Interviewer: The target is an HMA domain-containing protein from the Terrabacteria group: MKQVTLKIDGMKCGMCEAHINDNVRHLDGIKKVSSSHIKGTCQIVCEDNVSIEDIKGAITKDGYHVLDEESSPYEKKGLFARIFKK

The starting antibody Fv is: VH: QVQLVQSGAEVKKPGASVKVSCKASGYTFTDYLIHWVRQAPGQGLEWMGYINIRNGIIKYNEKFKGKATMTSDTSASTAYMELSSLRSDDTAVYYCARPGGIIGVMFAYWGQGTTVTVSS VL: DIVMTQSPSTLSASVGDRVTITCKASQSVYNILAWYQQKPGKAPKLLISDATTLQSGVPSRFSGSGSGTEFTLTISSLQPDDFATYFCQQPYGAPATFGQGTKLEIK

Here is the predicted structure of the unmutated complex.
């Protein structure tokens, strides 16, 4: 699995966080997603074959802007459920 | 001229279901979320959830999961909300609402409301 | 859920009065707060967005103030058209929640 971190412009509140999280969760292979309007970030844990461009498209098609992206390998830990919003 | 026109008042018995429609005009229907809000008699407003018309994704207020089902028909520019297993405490006015902006969550446009009365 | 508490629940006032309605949030909603006006049998009307931004077509006698957890709607000189119920709403956190309402009545 991999972790993708996106920097997002246009996310002003928790309802925006929920909007982005729901759009991203709709994609196949997404395991966890968490957005923070204070940090301006969306963190995604997904299968290695999930397209970062598809993740970005799920966000940008509804009017948000993706400013930057990072990707790294991810090893699942049972305790990380608290890091990601449902 | 953004307009949301809802279906007419409904009187139902407990256990029945009801489907409220919300026909949109004056804007690109697929560009905006449609929210649903209820108001019980003499009470305040409760947010029920939204449907994203572009991608079909729905977010329910947890209170209404299993009670409400939101759908849309983009060819008819119409959003729907179905309430199942009606009880007397489902008696309320149900509104559809649209934000002022594509990302917005503050409701600039409202339907006229649909009164649903559940009585034996 | 973020609880929105309005005060007072009912307010009696006369034409020309200055009226103040308060809305308190159970946690900070920053400036992400709306005020709505509702007349009997009608849908709510958005008056103020983002705590202070007056909506197009809303009379300038309406103003909003506050941030964080405490917000105020003020009508500087009450007119007959202003007798209605007023609601605050936070859409900052999911679920979006409304105050219980303040009914503004003629004295």
């Amino acid at each position: 699995m991999k972790q993708v971190t996106l920097k997002i412009d246009g996310m002003k509140c928790g309802m925006c966080e929920a909007h982005i999280n729901d759009n991203v969760r709709h994609l196949d292979g997404i395991k966890k997603v968490s957005s923070s309007h204070i940090k301006g970030t969306c963190q995604i844990v997904c299968e290695d074959n999930v397209s970062i461009e598809d993740i970005k498209g799920a966000i940008t098609k509804d009017g948000y802007h993706v400013l930057d992206e990072e990707s790294s390998p991810y090893e699942k830990k049972g305790l990380f459920a608290r890091i990601f919003k449902k | 001229q953004v307009q949301l026109v809802q279906s007419g008042a409904e009187v139902k018995k407990p256990g029945a279901s009801v489907k409220v429609s919300c026909k949109a005009s004056g804007y690109t229907f697929t560009d905006y979320l449609i929210h649903w809000v209820r108001q019980a008699p003499g009470q305040g407003l409760e947010w029920m959830g939204y449907i994203n018309i572009r991608n079909g994704i729905i977010k329910y207020n947890e209170k209404f999961k299993g009670k409400a089902t939101m759908t849309s028909d983009t060819s008819a520019s119409t959003a729907y909300m179905e309430l199942s297993s009606l009880r007397s405490d489902d008696t309320a006015v149900y509104y559809c609402a649209r934000p002022g902006g594509i990302i917005g969550v503050m409701f600039a446009y409202w339907g006229q409301g649909t009164t649903v009365t559940v009585s034996s | 859920d973020i609880v929105m508490t309005q005060s007072p629940s009912t307010l009696s006032a006369s034409v020309g009065d200055r009226v103040t309605i308060t809305c308190k949030a159970s946690q900070s909603v920053y400036n992400i707060l709306a005020w709505y006006q509702q007349k009997p049998g009608k849908a709510p009307k958005l008056l103020i967005s983002d705590a202070t931004t007056l909506q197009s077509g809303v009379p300038s006698r309406f103003s909003g103030s506050g941030s964080g957890t405490e917000f105020t709607l003020t009508i500087s000189s009450l007119q007959p058209d202003d007798f209605a119920t007023y609601f605050c709403q936070q859409p900052y956190g999911a679920p979006a929640t409304f105050g219980q309402g303040t009914k503004l009545e003629i004295k």

Designer: All structures here are modeled, so every effect on binding is a prediction, not a measurement.

Interviewer: With each chain numbered sequentially, H: for heavy, L: for light and target residues unprefixed, what does H:Asn55His in CDR-H2 do?

Designer: Predicted affinity stays about level. Neither version settles into a reliable pose, so there are no contacts to compare, and the starting design remains the parent.

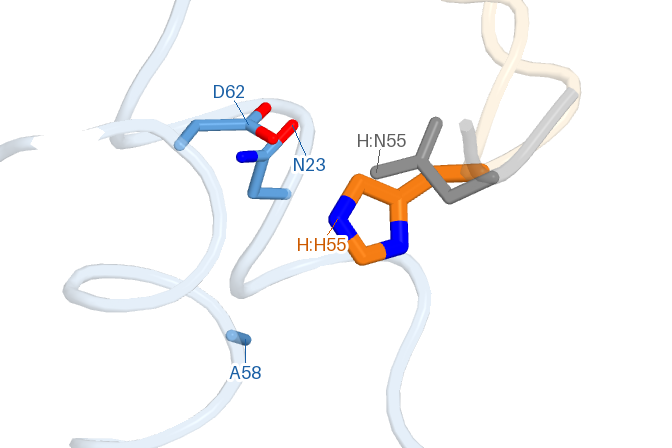
H:Asn55His is shown with the old side chain gray, the new one orange, and target Asn23, Ala58 and Asp62 blue. These views use one predicted model apiece and draw its polar contacts as dashes; only those that persist from model to model count as bonds in the text.

Interviewer: And next door, H:Arg54His?

Designer: Predicted affinity decreases, so arginine stays. Histidine is shorter and mostly uncharged, but with both poses uncertain, no particular contact explains the drop.

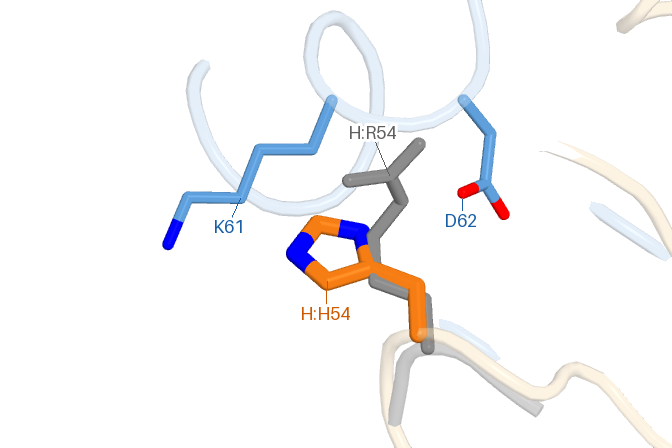
H:Arg54His is shown with target Lys61 and Asp62.

Interviewer: What about H:Leu33Tyr in CDR-H1?

Designer: Predicted affinity increases greatly, and this becomes the parent. Where leucine gives no dependable pose, tyrosine rests against His19 and Asp62 and hydrogen-bonds to Asn23 and Asp62. A ring tipped with a hydroxyl seems well suited to this polar, helical surface.

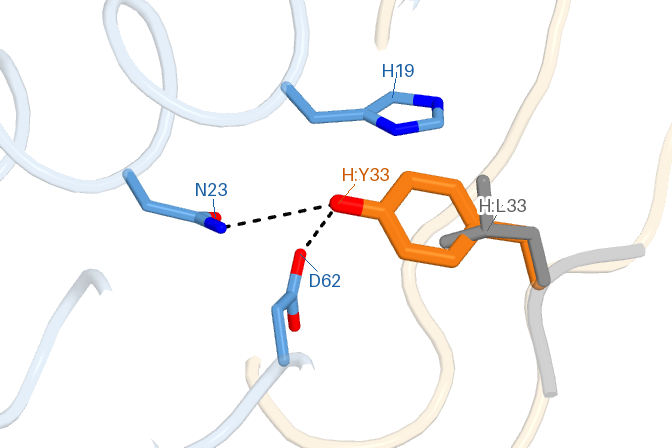
H:Leu33Tyr is shown with target His19, Asn23 and Asp62.

Interviewer: At the same position, how does H:Tyr33Asp fare?

Designer: It brings a large decrease in predicted affinity, and the pose becomes uncertain again. Aspartate lacks the ring that meets His19, and its charge probably repels Asp62. Tyrosine stays.

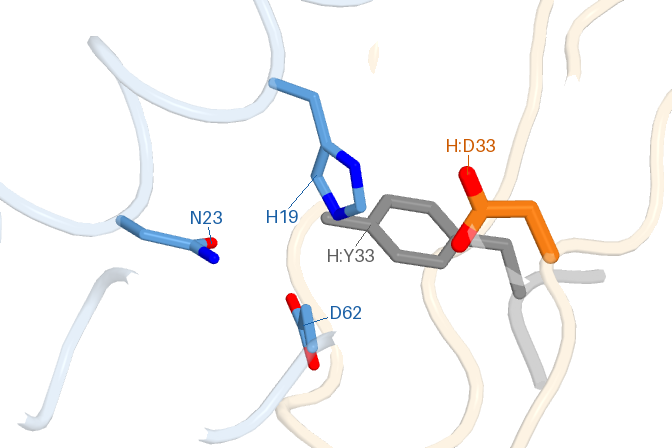
H:Tyr33Asp is shown with target His19, Asn23 and Asp62.

Interviewer: Back in CDR-H2, what happens with H:Arg54Gln?

Designer: Predicted affinity decreases sharply. The parent's arginine lies against Lys61 and forms a salt bridge with Asp62. Neutral glutamine keeps the Lys61 contact but loses the bridge, which suggests that the charge pairing matters.

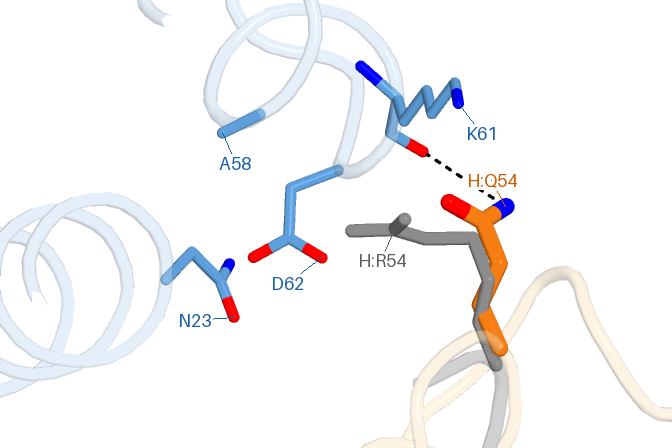
H:Arg54Gln is shown with target Asn23, Ala58, Lys61 and Asp62.

Interviewer: What does L:Tyr92Phe do in CDR-L3?

Designer: The decrease in predicted affinity is large. Tyrosine contacts Cys13 and His37 and hydrogen-bonds to His37, while its backbone bonds to those of Gly14 and Met15. Phenylalanine removes only the hydroxyl, yet leaves no reliable pose, so the His37 bond may hold this whole arrangement in place.

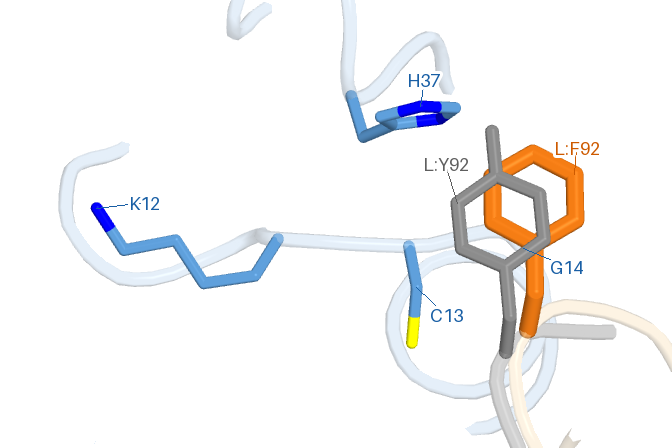
L:Tyr92Phe is shown with target Lys12, Cys13, Gly14 and His37.

Interviewer: How about H:Ile57Asn in CDR-H2?

Designer: Predicted affinity decreases steeply. Isoleucine sits against Asp22 and His26, whereas the asparagine variant cannot be placed with confidence. Although those target residues are polar, they apparently favor a nonpolar surface to lean on here.

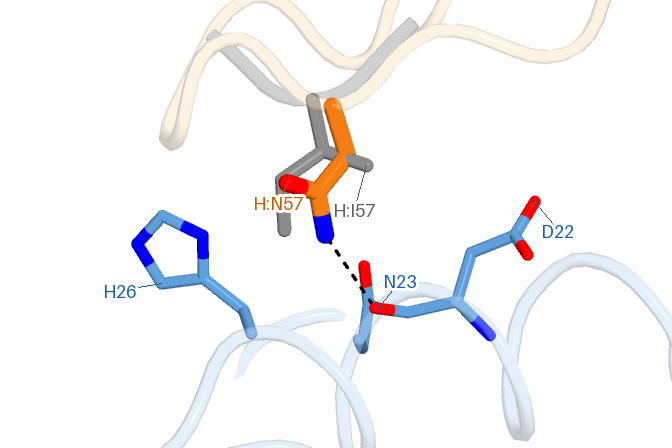
H:Ile57Asn is shown with target Asp22, Asn23 and His26.

Interviewer: And H:Ile57Leu?

Designer: Predicted affinity is essentially unchanged. Leucine keeps the contact with His26 but not Asp22, and H:Tyr50 loses its hydrogen bond to Asp22. The contacts don't explain why those losses cost so little, though a similar aliphatic group beside His26 may suffice. The parent keeps isoleucine.

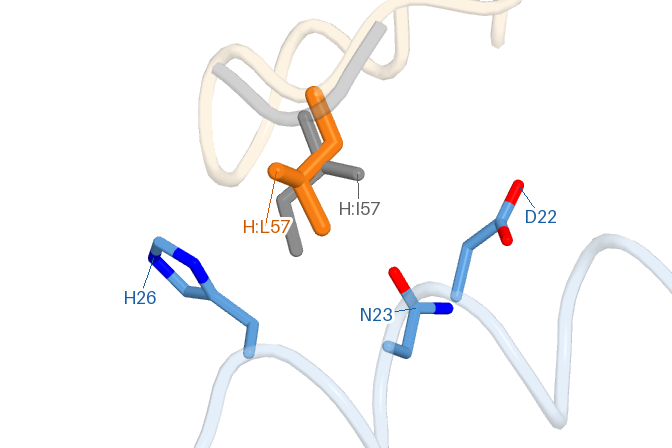
H:Ile57Leu is shown with target Asp22, Asn23 and His26.

Interviewer: Moving to CDR-H3, what comes of H:Ile103Asp?

Designer: A large decrease in predicted affinity. Isoleucine nestles against the target loop at Gly63 and Tyr64, and with aspartate no clear pose emerges. Likely the edit both removes nonpolar packing and puts a charge where shedding water is costly.

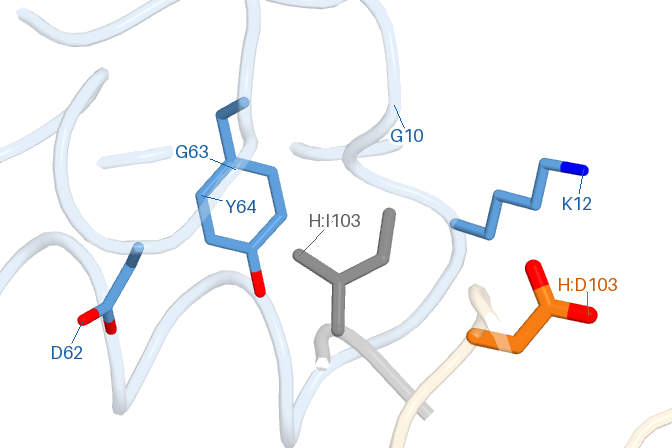
H:Ile103Asp is overlaid on the parent's pose, with target Gly10, Lys12, Asp62, Gly63 and Tyr64.

Interviewer: The next round is H:Ile58Thr, in CDR-H2. What happens?

Designer: Predicted affinity increases, and the edit is carried forward. Neither residue makes lasting contact with the target, so the interface offers no explanation. An indirect effect on the loop is possible.

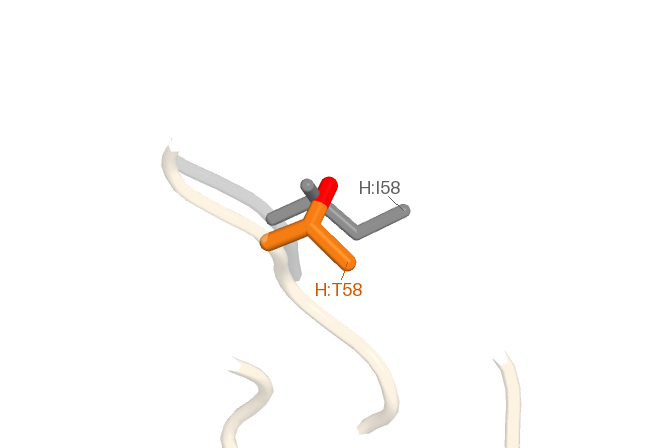
H:Ile58Thr is shown with no target residue near enough to draw.

Interviewer: What about H:Tyr50His in CDR-H2 together with H:Ile102Leu in CDR-H3?

Designer: Together they decrease predicted affinity greatly, and neither is kept. In the parent, H:Tyr50 lies against Met15 and His19 and hydrogen-bonds to Asp22, while H:Ile102 only grazes Asp62. The variant has no trustworthy pose. Tyrosine has more contacts to lose, but this round cannot separate the edits.

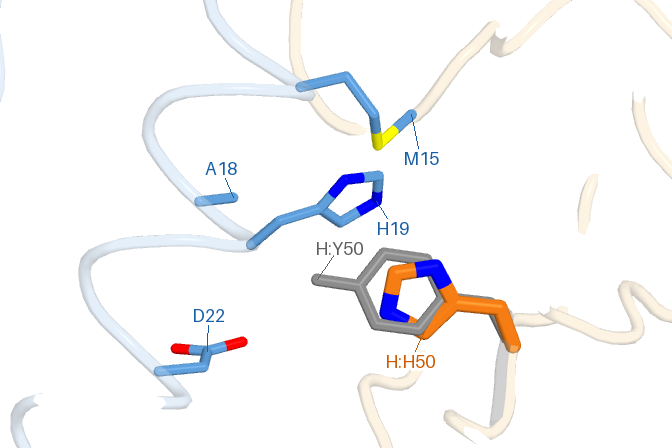
H:Tyr50His is overlaid on the parent's pose, with target Met15, Ala18, His19 and Asp22.

Interviewer: And L:Pro91Met in CDR-L3?

Designer: Predicted affinity decreases. Proline just brushes Cys13 and Met15, and methionine makes fuller contact with Met15, so contacts alone don't account for the result. Proline's rigidity may help position neighboring L:Tyr92, and it stays.

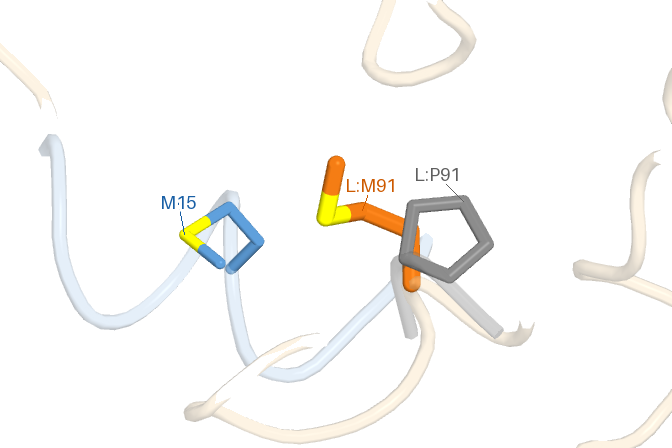
L:Pro91Met is shown with target Met15.

Interviewer: Further along that loop, what does L:Ala94Val do?

Designer: It increases predicted affinity and joins the parent. Both residues contact Met15, but branched valine probably fits more snugly against that hydrophobic side chain. Elsewhere, H:Lys59 gains a salt bridge with Asp22, which may contribute.

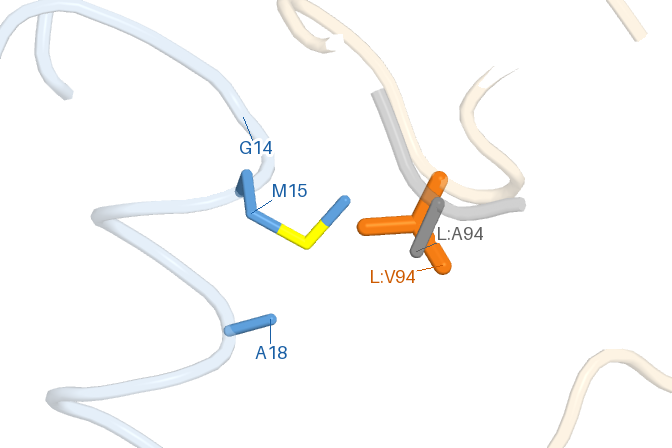
L:Ala94Val is shown with target Gly14, Met15 and Ala18.

Interviewer: How does H:Ile57Tyr in CDR-H2 compare with that parent?

Designer: Predicted affinity decreases. Tyrosine still meets His26 but trades the Asp22 contact for one with Asn23. Taken with asparagine and leucine, this suggests a preference for a medium-sized aliphatic side chain. Isoleucine remains.

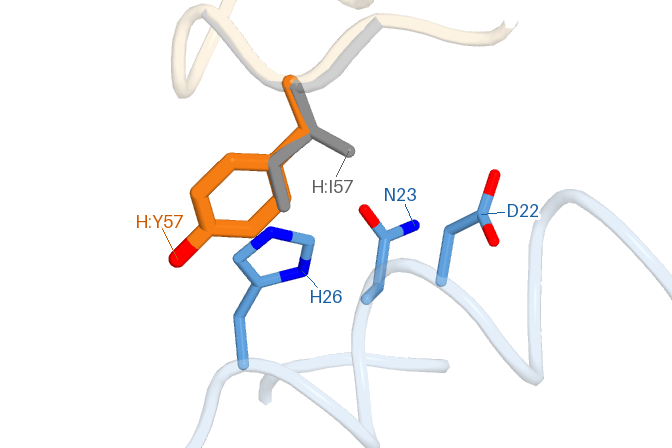
H:Ile57Tyr is shown with target Asp22, Asn23 and His26.

Interviewer: What about H:Ile102Pro in CDR-H3 with L:Tyr30Glu in CDR-L1?

Designer: The pair increases predicted affinity, and both are carried forward. Proline, like isoleucine, only skims Asp62. Glutamate replaces tyrosine's faint contacts with His37 and Ile38 with a hydrogen bond to His37, and L:Ile32 now meets Cys13. The new contacts or a stiffer CDR-H3 could be responsible, so neither edit can take the credit alone.

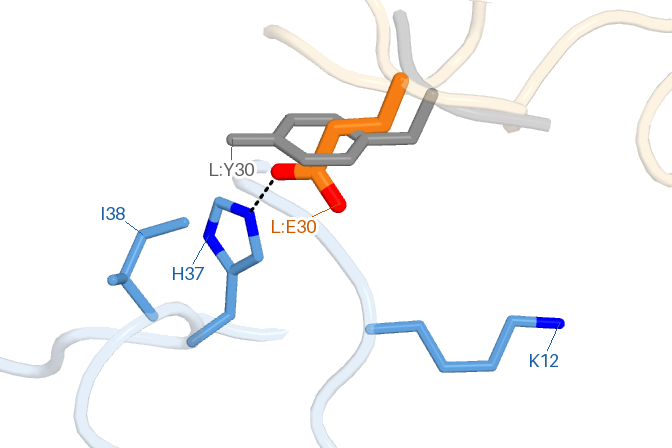
L:Tyr30Glu is shown with target Lys12, His37 and Ile38.

Interviewer: And H:Tyr33Ala in CDR-H1?

Designer: Predicted affinity decreases greatly, so tyrosine stays. Alanine holds none of its contacts with His19, Asn23 or Asp62. H:Tyr50 also loses touch with Met15, and H:Asn52 loses its hydrogen bond to Asn23, suggesting that the ring supports its neighbors too.

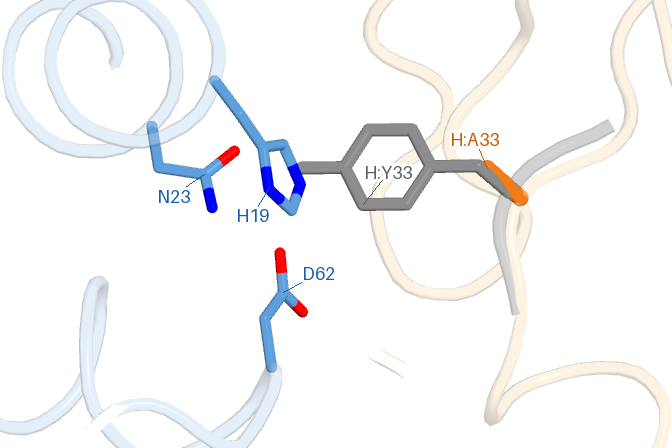
H:Tyr33Ala is shown with target His19, Asn23 and Asp62.

Interviewer: Which design comes out best overall?

Designer: The one carrying H:Leu33Tyr, H:Ile58Thr, H:Ile102Pro, L:Tyr30Glu and L:Ala94Val. Its predicted affinity is far above the starting design's, and its interface is modeled with confidence. Its sequence is: VH: QVQLVQSGAEVKKPGASVKVSCKASGYTFTDYYIHWVRQAPGQGLEWMGYINIRNGITKYNEKFKGKATMTSDTSASTAYMELSSLRSDDTAVYYCARPGGPIGVMFAYWGQGTTVTVSS VL: DIVMTQSPSTLSASVGDRVTITCKASQSVENILAWYQQKPGKAPKLLISDATTLQSGVPSRFSGSGSGTEFTLTISSLQPDDFATYFCQQPYGVPATFGQGTKLEIK

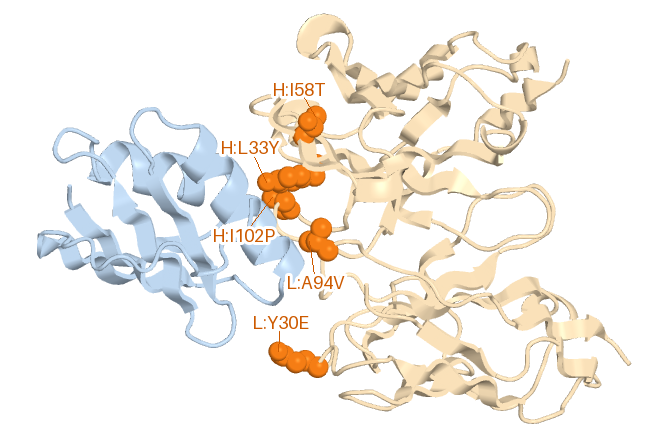
The whole complex is shown with the target pale blue, the binder pale orange, and side chains that differ from the start as orange spheres.

Interviewer: So what does this target want from a binder?

Designer: Along the helices, the predictions favor H:Tyr33, whose ring and hydroxyl engage His19, Asn23 and Asp62, and positively charged H:Arg54 opposite Asp62. Around them, H:Asn52 and H:Asn55 hydrogen-bond to Asn23, while H:Tyr50 and H:Lys59 pair with Asp22. At His37, they favor L:Tyr92 with its hydroxyl intact. L:Glu30 bonds there too, though its support comes only in combination with H:Pro102.

They also favor aliphatic side chains: isoleucine or leucine at H:57 beside His26, H:Ile103 against Gly63 and Tyr64, and L:Val94 against Met15, which H:Trp47 and H:Val105 also contact. H:Thr58 and L:Pro91 are preferred despite little or no direct contact.

The predictions argue against aspartate at H:33 or H:103, shrinking H:Tyr33, removing the charge of H:Arg54 or the hydroxyl of L:Tyr92, and putting a small polar or bulky aromatic residue at H:57.